Student: Which surface of the target, a DUF952 domain-containing protein from Alphaproteobacteria, does this antibody Fv cover?

Target: MRTIYKICDAAAWRDAERAAVYRGSADDARDGFIHFSTAPQLAGTLARHYAGKADLKLIAVDAAALGDRLRWEPSRGGELFPHLYGELPISAVTGVHDLATRPDGSHLVPELAP

Starting antibody: VH: QVQLVQSGAEVKKPGSSVKVSCKASGGSLSIATFSWVRQAPGQGLEWMGWIGTDRGDPNYAQKFQGRVIITADESSNTAYMELNSLKSEDTAVYYCAKRGLSFVRTGGGSYVYMDNIWGQGTMVTVSS VL: DIVLTQTPLSLPVSLGDQASISCRSSQSWLNSDGYIRLHWYLQKPGQSPKLLIYKASTRASGVPDRFSGSGSGTDFTLKISRVEAEDLGVYFCSQMDPEGTETFGAGTKLELK

Backbone model:
């Protein structure tokens, strides 16, 4: 519950590191907040939205560092997903992982604590 | 201040194609979504598709699948919509709309709003 | 495919009246994030649409607090507590389904009696 994850293009993450802040993707802009997933939600997010896409980073974030701008709202299947109504400061990031792709286009997700 | 300026009105014959441009200007643009929506005379709004500026993969309304091509050129901050095999019922005003996040700093962090800016519209008339 | 049904299609008012516009979605909200993607627009005569409310209830930047949005499940409402002349025009709701397809309601014309 303390760690949440953002799937992000590697190029966008390099830009965020230079700016010290990540400001979201086009999908986030469409929806009006930055989308995150919990560890159990990642496989579904990858399969539904990122199948076959390469050059991705998995960004681990301390949910407590985001304060009340982080809201848990219903999404696919009625399940609550973390949505950030603000910028993601790099200081809230607890880890950055590469998401390697398999030949079939699925992703190798590193072992994550729930 | 971001503005969206669309290309000018066009008169087309049935069977031809039209390509409408939508240039974002003024201010700094974050990653955004561009949508295309048309409005036939006296009618409501009809969504045609959208494209994100970060990945370039468009999403199209089923009605227009196979006839519409939506693209974006990040270097020029311009989105395009091309509609092929025009028919008289394609006569409409074609709007582009941009959705982006606007961030306003506060003492303890940032606050976000969804920006949604529409172009002035492009009248496309299809007549023989 | 989502179908959005707006009622009424025409809403005559006097200035200063309260106004209420309904948008009903054909799609269930228990299994989707569609309420997050329900938005309201105002199109004044001769103008492009402008966003009023996003995510069912959040006012867009610069929108007066006399506008409010509410709703859950399939039923959503836009309210204007005191109609002003600048509020006249056609109101559209929109919703994006989980597959990324957007649909607009047919519109509600807010007009003087």
């Amino acid at each position: 519950m303390r760690t949440i994850y953002k799937i992000c293009d590697a190029a966008a993450w390099r830009d965020a590191e230079r700016a010290a802040v990540y400001r979201g993707s086009a999908d986030d802009a469409r929806d009006g907040f930055i989308h995150f997933s919990t560890a159990p939600q990642l496989a579904g997010t990858l399969a539904r939205h990122y199948a076959g896409k390469a050059d991705l980073k998995l960004i681990a974030v301390d949910a407590a560092a985001l304060g009340d701008r982080l809201r848990w709202e219903p999404s696919r299947g009625g399940e609550l997903f973390p949505h950030l109504y603000g910028e993601l400061p790099i200081s809230a990031v607890t880890g950055v992982h590469d998401l390697a792709t398999r030949p079939d286009g699925s992703h190798l997700v590193p072992e994550l604590a729930p | 201040q971001v503005q969206l300026v669309q290309s000018g009105a066009e008169v087309k014959k049935p069977g031809s194609s039209v390509k409408v441009s939508c240039k974002a200007s003024g201010g700094s643009l974050s990653i955004a979504t561009f949508s295309w929506v048309r409005q036939a005379p006296g009618q409501g709004l009809e969504w045609m598709g959208w494209i994100g500026t970060d990945r370039g993969d468009p999403n199209y309304a089923q009605k227009f699948q196979g006839r519409v091509i939506i693209t974006a050129d990040e270097s020029s901050n311009t989105a395009y919509m091309e509609l092929n095999s025009l028919k008289s019922e394609d006569t409409a005003v074609y709007y582009c709309a941009k959705r982006g996040l606007s961030f306003v700093r506060t003492g303890g962090g940032s606050y976000v709003y969804m920006d949604n800016i529409w172009g002035q519209g492009t009248m496309v008339t299809v007549s023989s | 495919d989502i179908v959005l049904t707006q009622t009424p299609l025409s809403l005559p008012v006097s200035l200063g009246d309260q106004a209420s516009i309904s948008c009903r979605s054909s799609q269930s909200w228990l299994n989707s994030d569609g309420y997050i993607r329900l938005h309201w627009y105002l199109q004044k005569p001769g103008q492009s649409p402008k966003l009023l409310i996003y995510k069912a209830s959040t006012r867009a930047s610069g929108v007066p607090d006399r506008f409010s949005g509410s709703g859950s499940g399939t039923d959503f409402t836009l309210k204007i507590s005191r109609v002003e002349a600048e509020d006249l025009g056609v109101y559209f709701c929109s919703q994006m389904d989980p597959e990324g397809t957007e649909t607009f309601g047919a519109g509600t014309k807010l007009e003087l009696k």

Tutor: It covers the short helix from Ala26 to Asp31, neighboring loops, and the stretch from Tyr85 to Glu87. Nothing here is measured: structures and outcomes all come from a prediction model. Numbering is sequential along each chain. HC and LC mark the antibody's heavy and light chains, and unmarked residues are the target's. Each mutant is built on and compared with the reference, the best design so far.

Student: What does HC R99K + HC F103L + HC G109F + LC Y35R do?

Tutor: The predicted effect is strongly negative. In the reference, HC Arg99 lies against Arg30, and HC Phe103 against Arg23, Gly86 and Glu87. The mutant has no reliable pose, so its contacts are unknown.

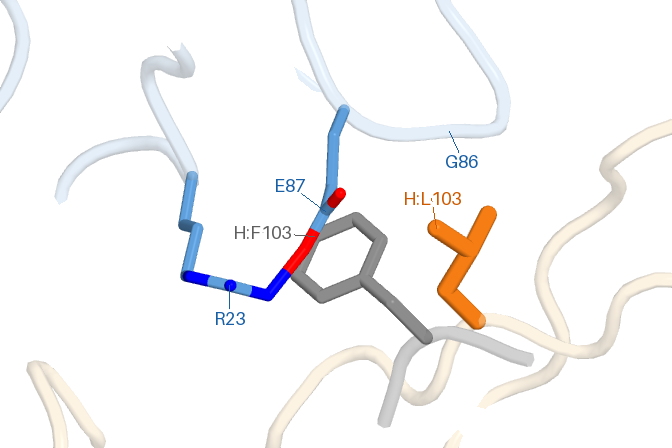
HC F103L beside Arg23, Gly86 and Glu87, with the old side chain gray, the new one orange and target residues blue. Throughout, dashed lines are the polar contacts of just the one model drawn; the text follows the consensus of the predictions, so the two can differ.

Student: And HC G100Y + HC R105Y?

Tutor: The calculation heavily disfavors it, and its placement is uncertain. Tyrosine cannot keep HC Arg105's salt bridge to Glu87, and a ring replacing HC Gly100 may crowd Ala29.

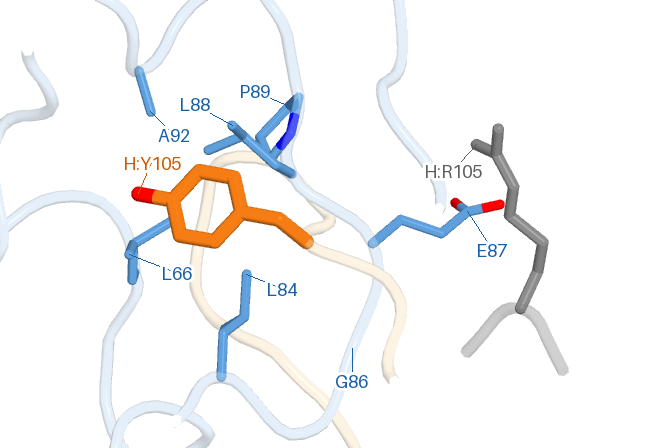
HC R105Y overlaid on the earlier pose, near Gly86, Glu87 and Leu88.

Student: How about HC T33Q + HC G52W + HC F103S + HC S110W?

Tutor: It is predicted to be very damaging, with no dependable pose. HC Thr33 hydrogen-bonds to the Ala26 backbone, and HC Ser110 to Arg69 and the Glu87 backbone. Larger side chains might disrupt these close fits.

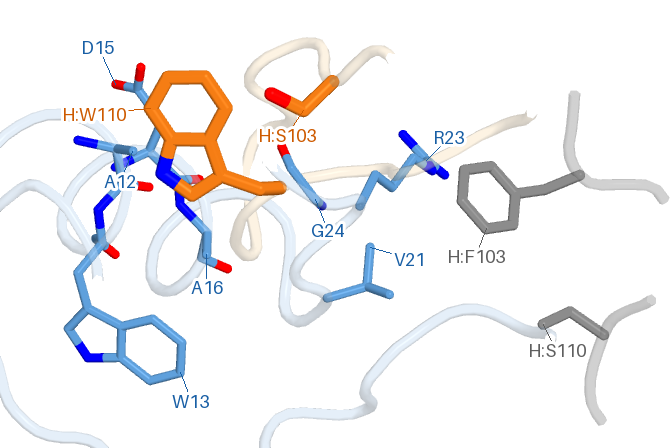
HC S110W + HC F103S overlaid on the earlier pose, with Val21, Arg23 and Gly24.

Student: What about HC G52Y + HC L101W + HC F103M + LC I36V?

Tutor: The effect is sharply negative, and the model cannot settle on a pose. HC Leu101 nestles against Asp28, Ala29 and Gly32, where tryptophan may be too big, though any of the swaps could be responsible.

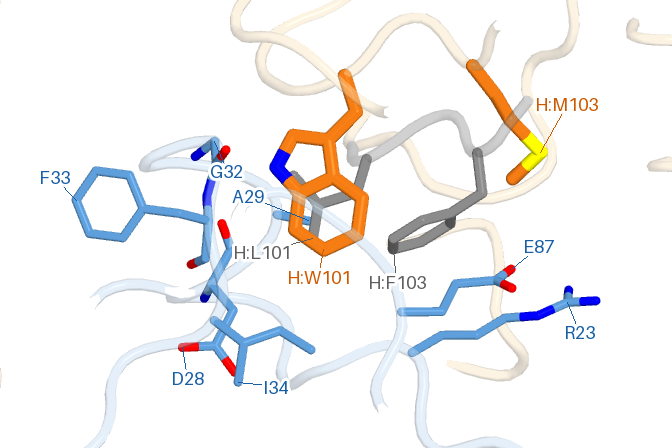
HC L101W + HC F103M near Arg23, Asp28, Ala29 and Gly32.

Student: And HC R55K + HC V112T?

Tutor: This pair is disfavored. HC Thr112 keeps the Tyr85 contact and adds Gly86, while HC Leu101 reaches Phe33. But HC Lys55 loses arginine's salt bridge to Asp9, and HC Asp57 loses its own to Lys53, which plausibly outweighs the gains.

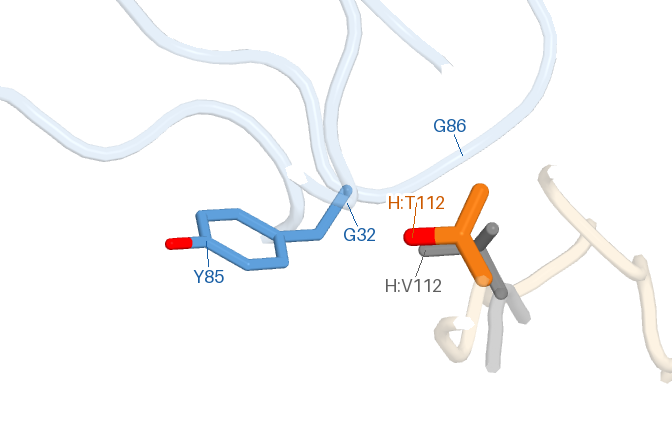
HC V112T with Gly32, Tyr85 and Gly86.

Student: What happens with HC F103K + HC S110Y?

Tutor: The calculation strongly disfavors it and offers no trustworthy pose. Lysine would put positive charge beside Arg23, and tyrosine may not fit where serine bonds to the Glu87 backbone.

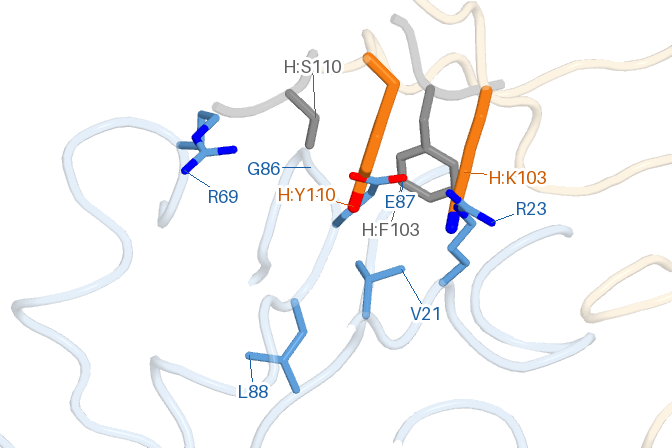
HC S110Y + HC F103K overlaid on the earlier pose, near Arg23, Arg69 and Glu87.

Student: And HC I31W + HC V112W?

Tutor: A severely damaging result is predicted, without a clear pose. HC Ile31 rests against Ser25 and Ala26, and HC Val112 against Tyr85. One or both sites may lack room for tryptophan.

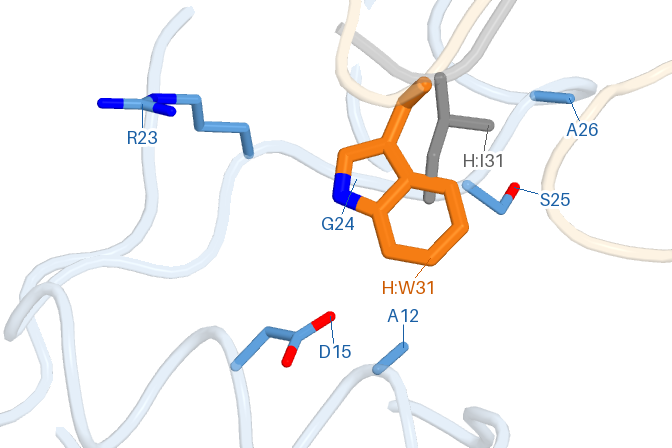
HC I31W near Gly24, Ser25 and Ala26.

Student: What of HC M114I + LC Y35I?

Tutor: The predicted effect is positive, making this the reference. HC Ile114 settles against Gly32, which methionine only grazed, and LC Ile35 meets Phe33, whereas tyrosine skimmed Pro74. Closer nonpolar packing may explain the gain. Meanwhile, HC Arg55 switches its salt bridge from Asp9 to Asp27, and LC Glu99 loses its bridge to Arg48.

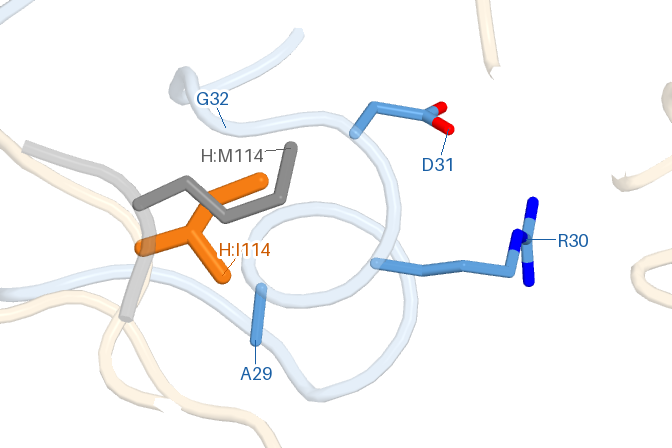
HC M114I beside Ala29, Arg30, Asp31 and Gly32.

Student: How does HC R55Y + LC I35V fare?

Tutor: It is heavily disfavored, with its placement in doubt. Tyrosine gives up the Asp27 salt bridge, and the shorter valine may miss Phe33, but the pair doesn't separate these possibilities.

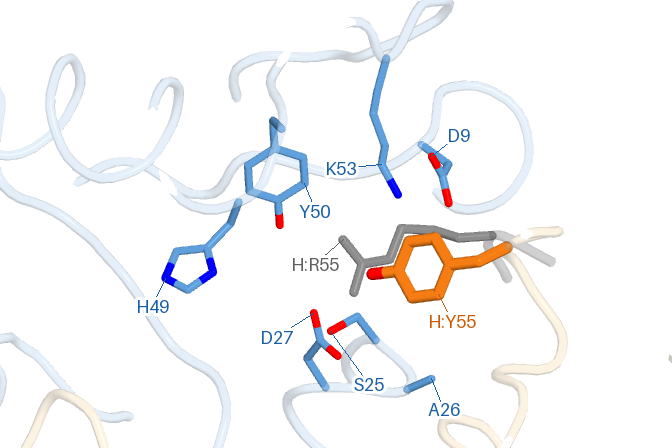
HC R55Y overlaid on the earlier pose, among Asp27, His49 and Lys53.

Student: And HC A32Y + HC R55W + HC R105N + LC D33E?

Tutor: The predicted effect is very negative, and no firm pose emerges. Removing the HC arginines forfeits salt bridges to Asp27 and Glu87. LC Asp33's backbone bond to Ser75 need not depend on its side chain.

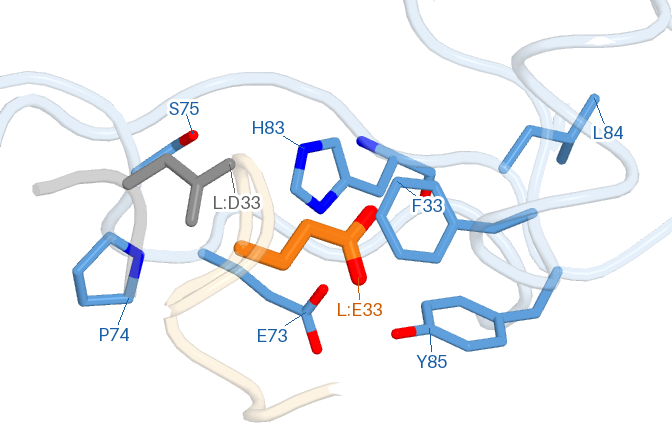
LC D33E overlaid on the earlier pose, near Glu73, Pro74 and Ser75.

Student: What about HC W50N + HC F103I + LC I35L + LC K55M?

Tutor: This is predicted to be highly damaging, with the pose unresolved. Methionine cannot make LC Lys55's hydrogen bond to the Asp31 backbone, and isoleucine lacks HC Phe103's flat face. Either might matter.

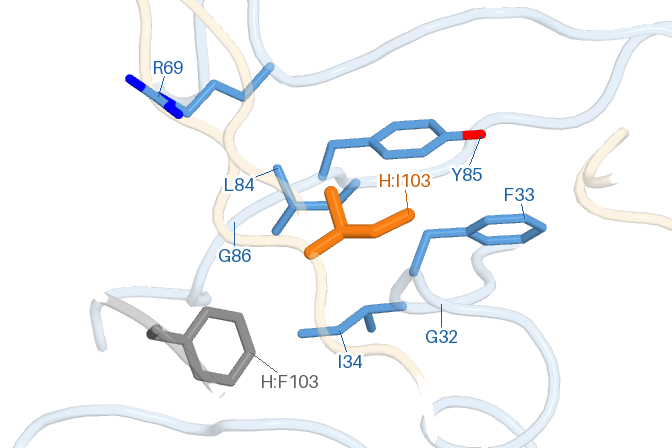
HC F103I overlaid on the earlier pose, with Phe33, Tyr85 and Gly86.

Student: And HC I31V + HC G100T + HC V112A + LC G100Y?

Tutor: The calculation favors it, so it becomes the reference. HC Val31 keeps its neighbors Ser25 and Ala26, and HC Thr100 still just brushes Ala29. HC Ala112 gains a backbone-to-backbone hydrogen bond with Tyr85, perhaps because it can sit closer. LC Tyr100 lies against Arg30 and hydrogen-bonds to His49, filling space glycine left open. No swap can claim sole credit.

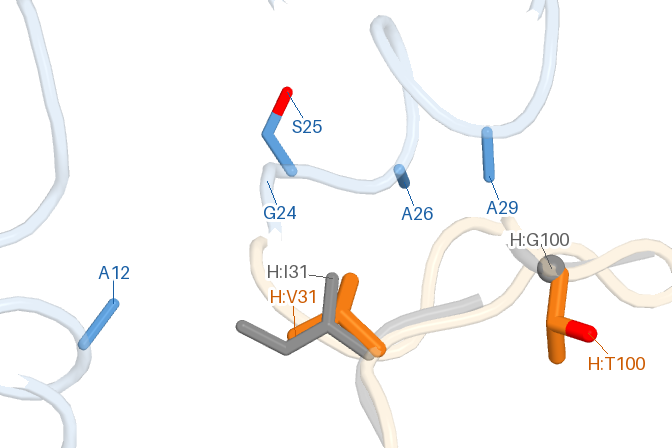
HC I31V + HC G100T with Ser25, Ala26 and Ala29.

Student: How about HC D54L + HC T100W + LC R37E + LC K55H?

Tutor: It is strongly disfavored and cannot be placed with confidence. Leucine lacks the polar group HC Asp54 offers near the Ala26 backbone, and glutamate would face Asp31, LC Arg37's salt-bridge partner. LC Lys55's bonds to Asp31 and Tyr85 are also at risk.

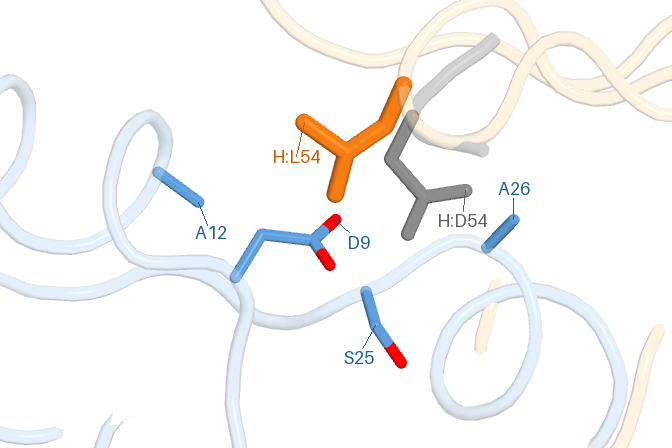
HC D54L overlaid on the earlier pose, near Asp9, Ser25 and Ala26.

Student: And HC Y111V + LC R37K?

Tutor: The pair is predicted to be tolerated, about level with the reference, which stays. LC Lys37 preserves the Asp31 salt bridge without sitting close to the like-charged Arg30. HC position 111 remains marginal to Arg69 and Tyr85.

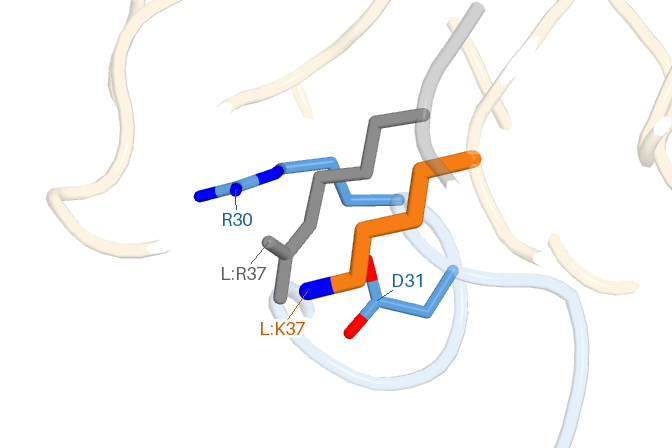
LC R37K beside Arg30 and Asp31.

Student: What does HC G109E + HC Y111V + LC I35Y + LC I36L do?

Tutor: It is predicted to be advantageous and becomes the reference. HC Glu109 forms a salt bridge with Arg69, although HC Thr106 loses its hydrogen bond there. LC Leu36 reaches Glu73, where isoleucine by now had no stable partner. HC Val111 and the restored LC Tyr35 make only glancing contact, so the bridge and new packing are the likelier contributors.

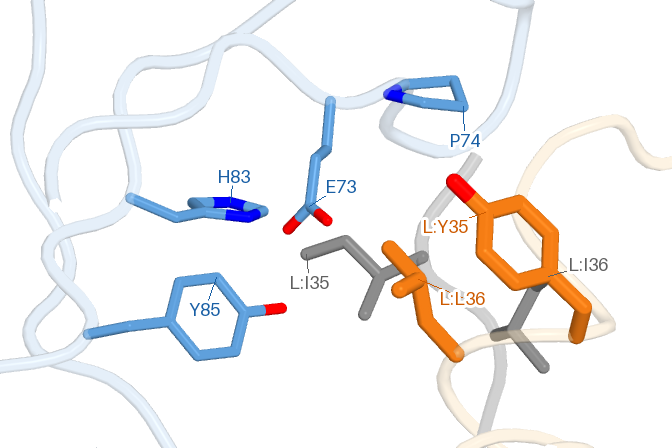
LC I35Y + LC I36L near Glu73 and Pro74, with the old binder overlaid on the new pose.

Student: And HC T33I + HC R55Y + HC N116D + LC P98D?

Tutor: The predicted effect is neutral, so the reference stands. HC Ile33 loses the Ala26 hydrogen bond but keeps touching the helix, while LC Asp98 gains a salt bridge to Arg76, possibly compensating. HC Asp116 stays off the target. HC Tyr55 leans on Lys53, so tyrosine is acceptable here in this company.

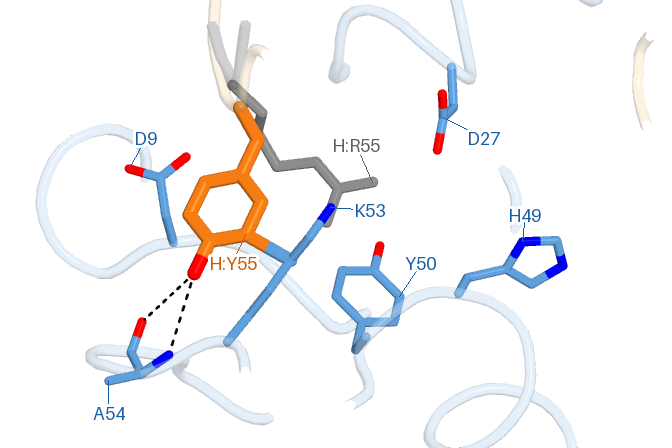
HC R55Y with Asp9, Asp27 and Lys53.

Student: What about HC L101V + HC F103Y + HC A112D + LC Y100V?

Tutor: The calculation disfavors it by a wide margin, leaving the pose uncertain. The valines could shrink contact with the helix and His49, and aspartate might bury a charge against Tyr85.

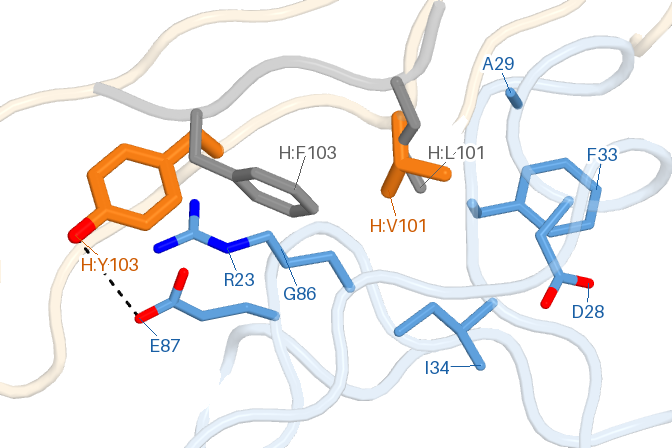
HC L101V + HC F103Y near Arg23, Ala29, Phe33 and Glu87.

Student: Which design is best overall?

Tutor: The current reference, strongly favored over the start and with a confident predicted interface. It carries HC I31V + HC G100T + HC G109E + HC Y111V + HC V112A + HC M114I + LC I36L + LC G100Y.

Final antibody: VH: QVQLVQSGAEVKKPGSSVKVSCKASGGSLSVATFSWVRQAPGQGLEWMGWIGTDRGDPNYAQKFQGRVIITADESSNTAYMELNSLKSEDTAVYYCAKRTLSFVRTGGESVAYIDNIWGQGTMVTVSS VL: DIVLTQTPLSLPVSLGDQASISCRSSQSWLNSDGYLRLHWYLQKPGQSPKLLIYKASTRASGVPDRFSGSGSGTDFTLKISRVEAEDLGVYFCSQMDPEYTETFGAGTKLELK

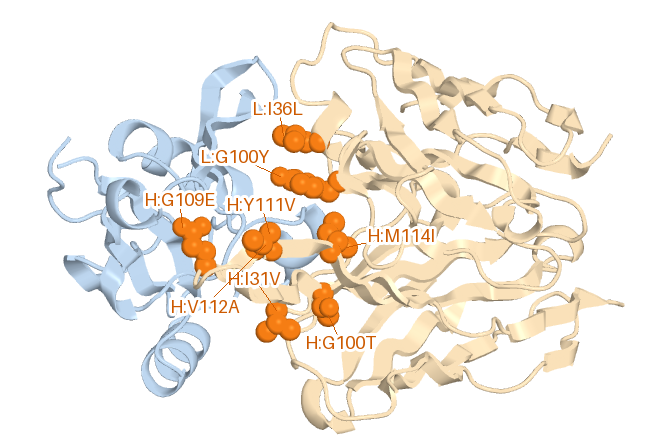
The final complex, with the target pale blue, the antibody pale orange and side chains differing from the start as orange spheres.

Student: So what does this target want?

Tutor: The predictions favor medium-sized nonpolar side chains along the helix and its flanks, at HC Val31, HC Leu101 and HC Ile114, with HC Trp50 and LC Tyr100 against Arg30. Near Tyr85 and Glu87, they favor small residues that allow backbone hydrogen bonds, HC Ala112 and HC Ser110. The favored design also pairs HC Glu109 with Arg69, HC Arg105 with Glu87 and HC Asp57 with Lys53, while LC Lys55 bonds to the target's backbone.

Every mutant replacing HC Phe103 is strongly disfavored, though always alongside other swaps, so keeping it is prudent. With the same caveat, the predictions argue against bulky rings at HC positions 31, 52, 100, 110 and 112, and against placing like charges face to face.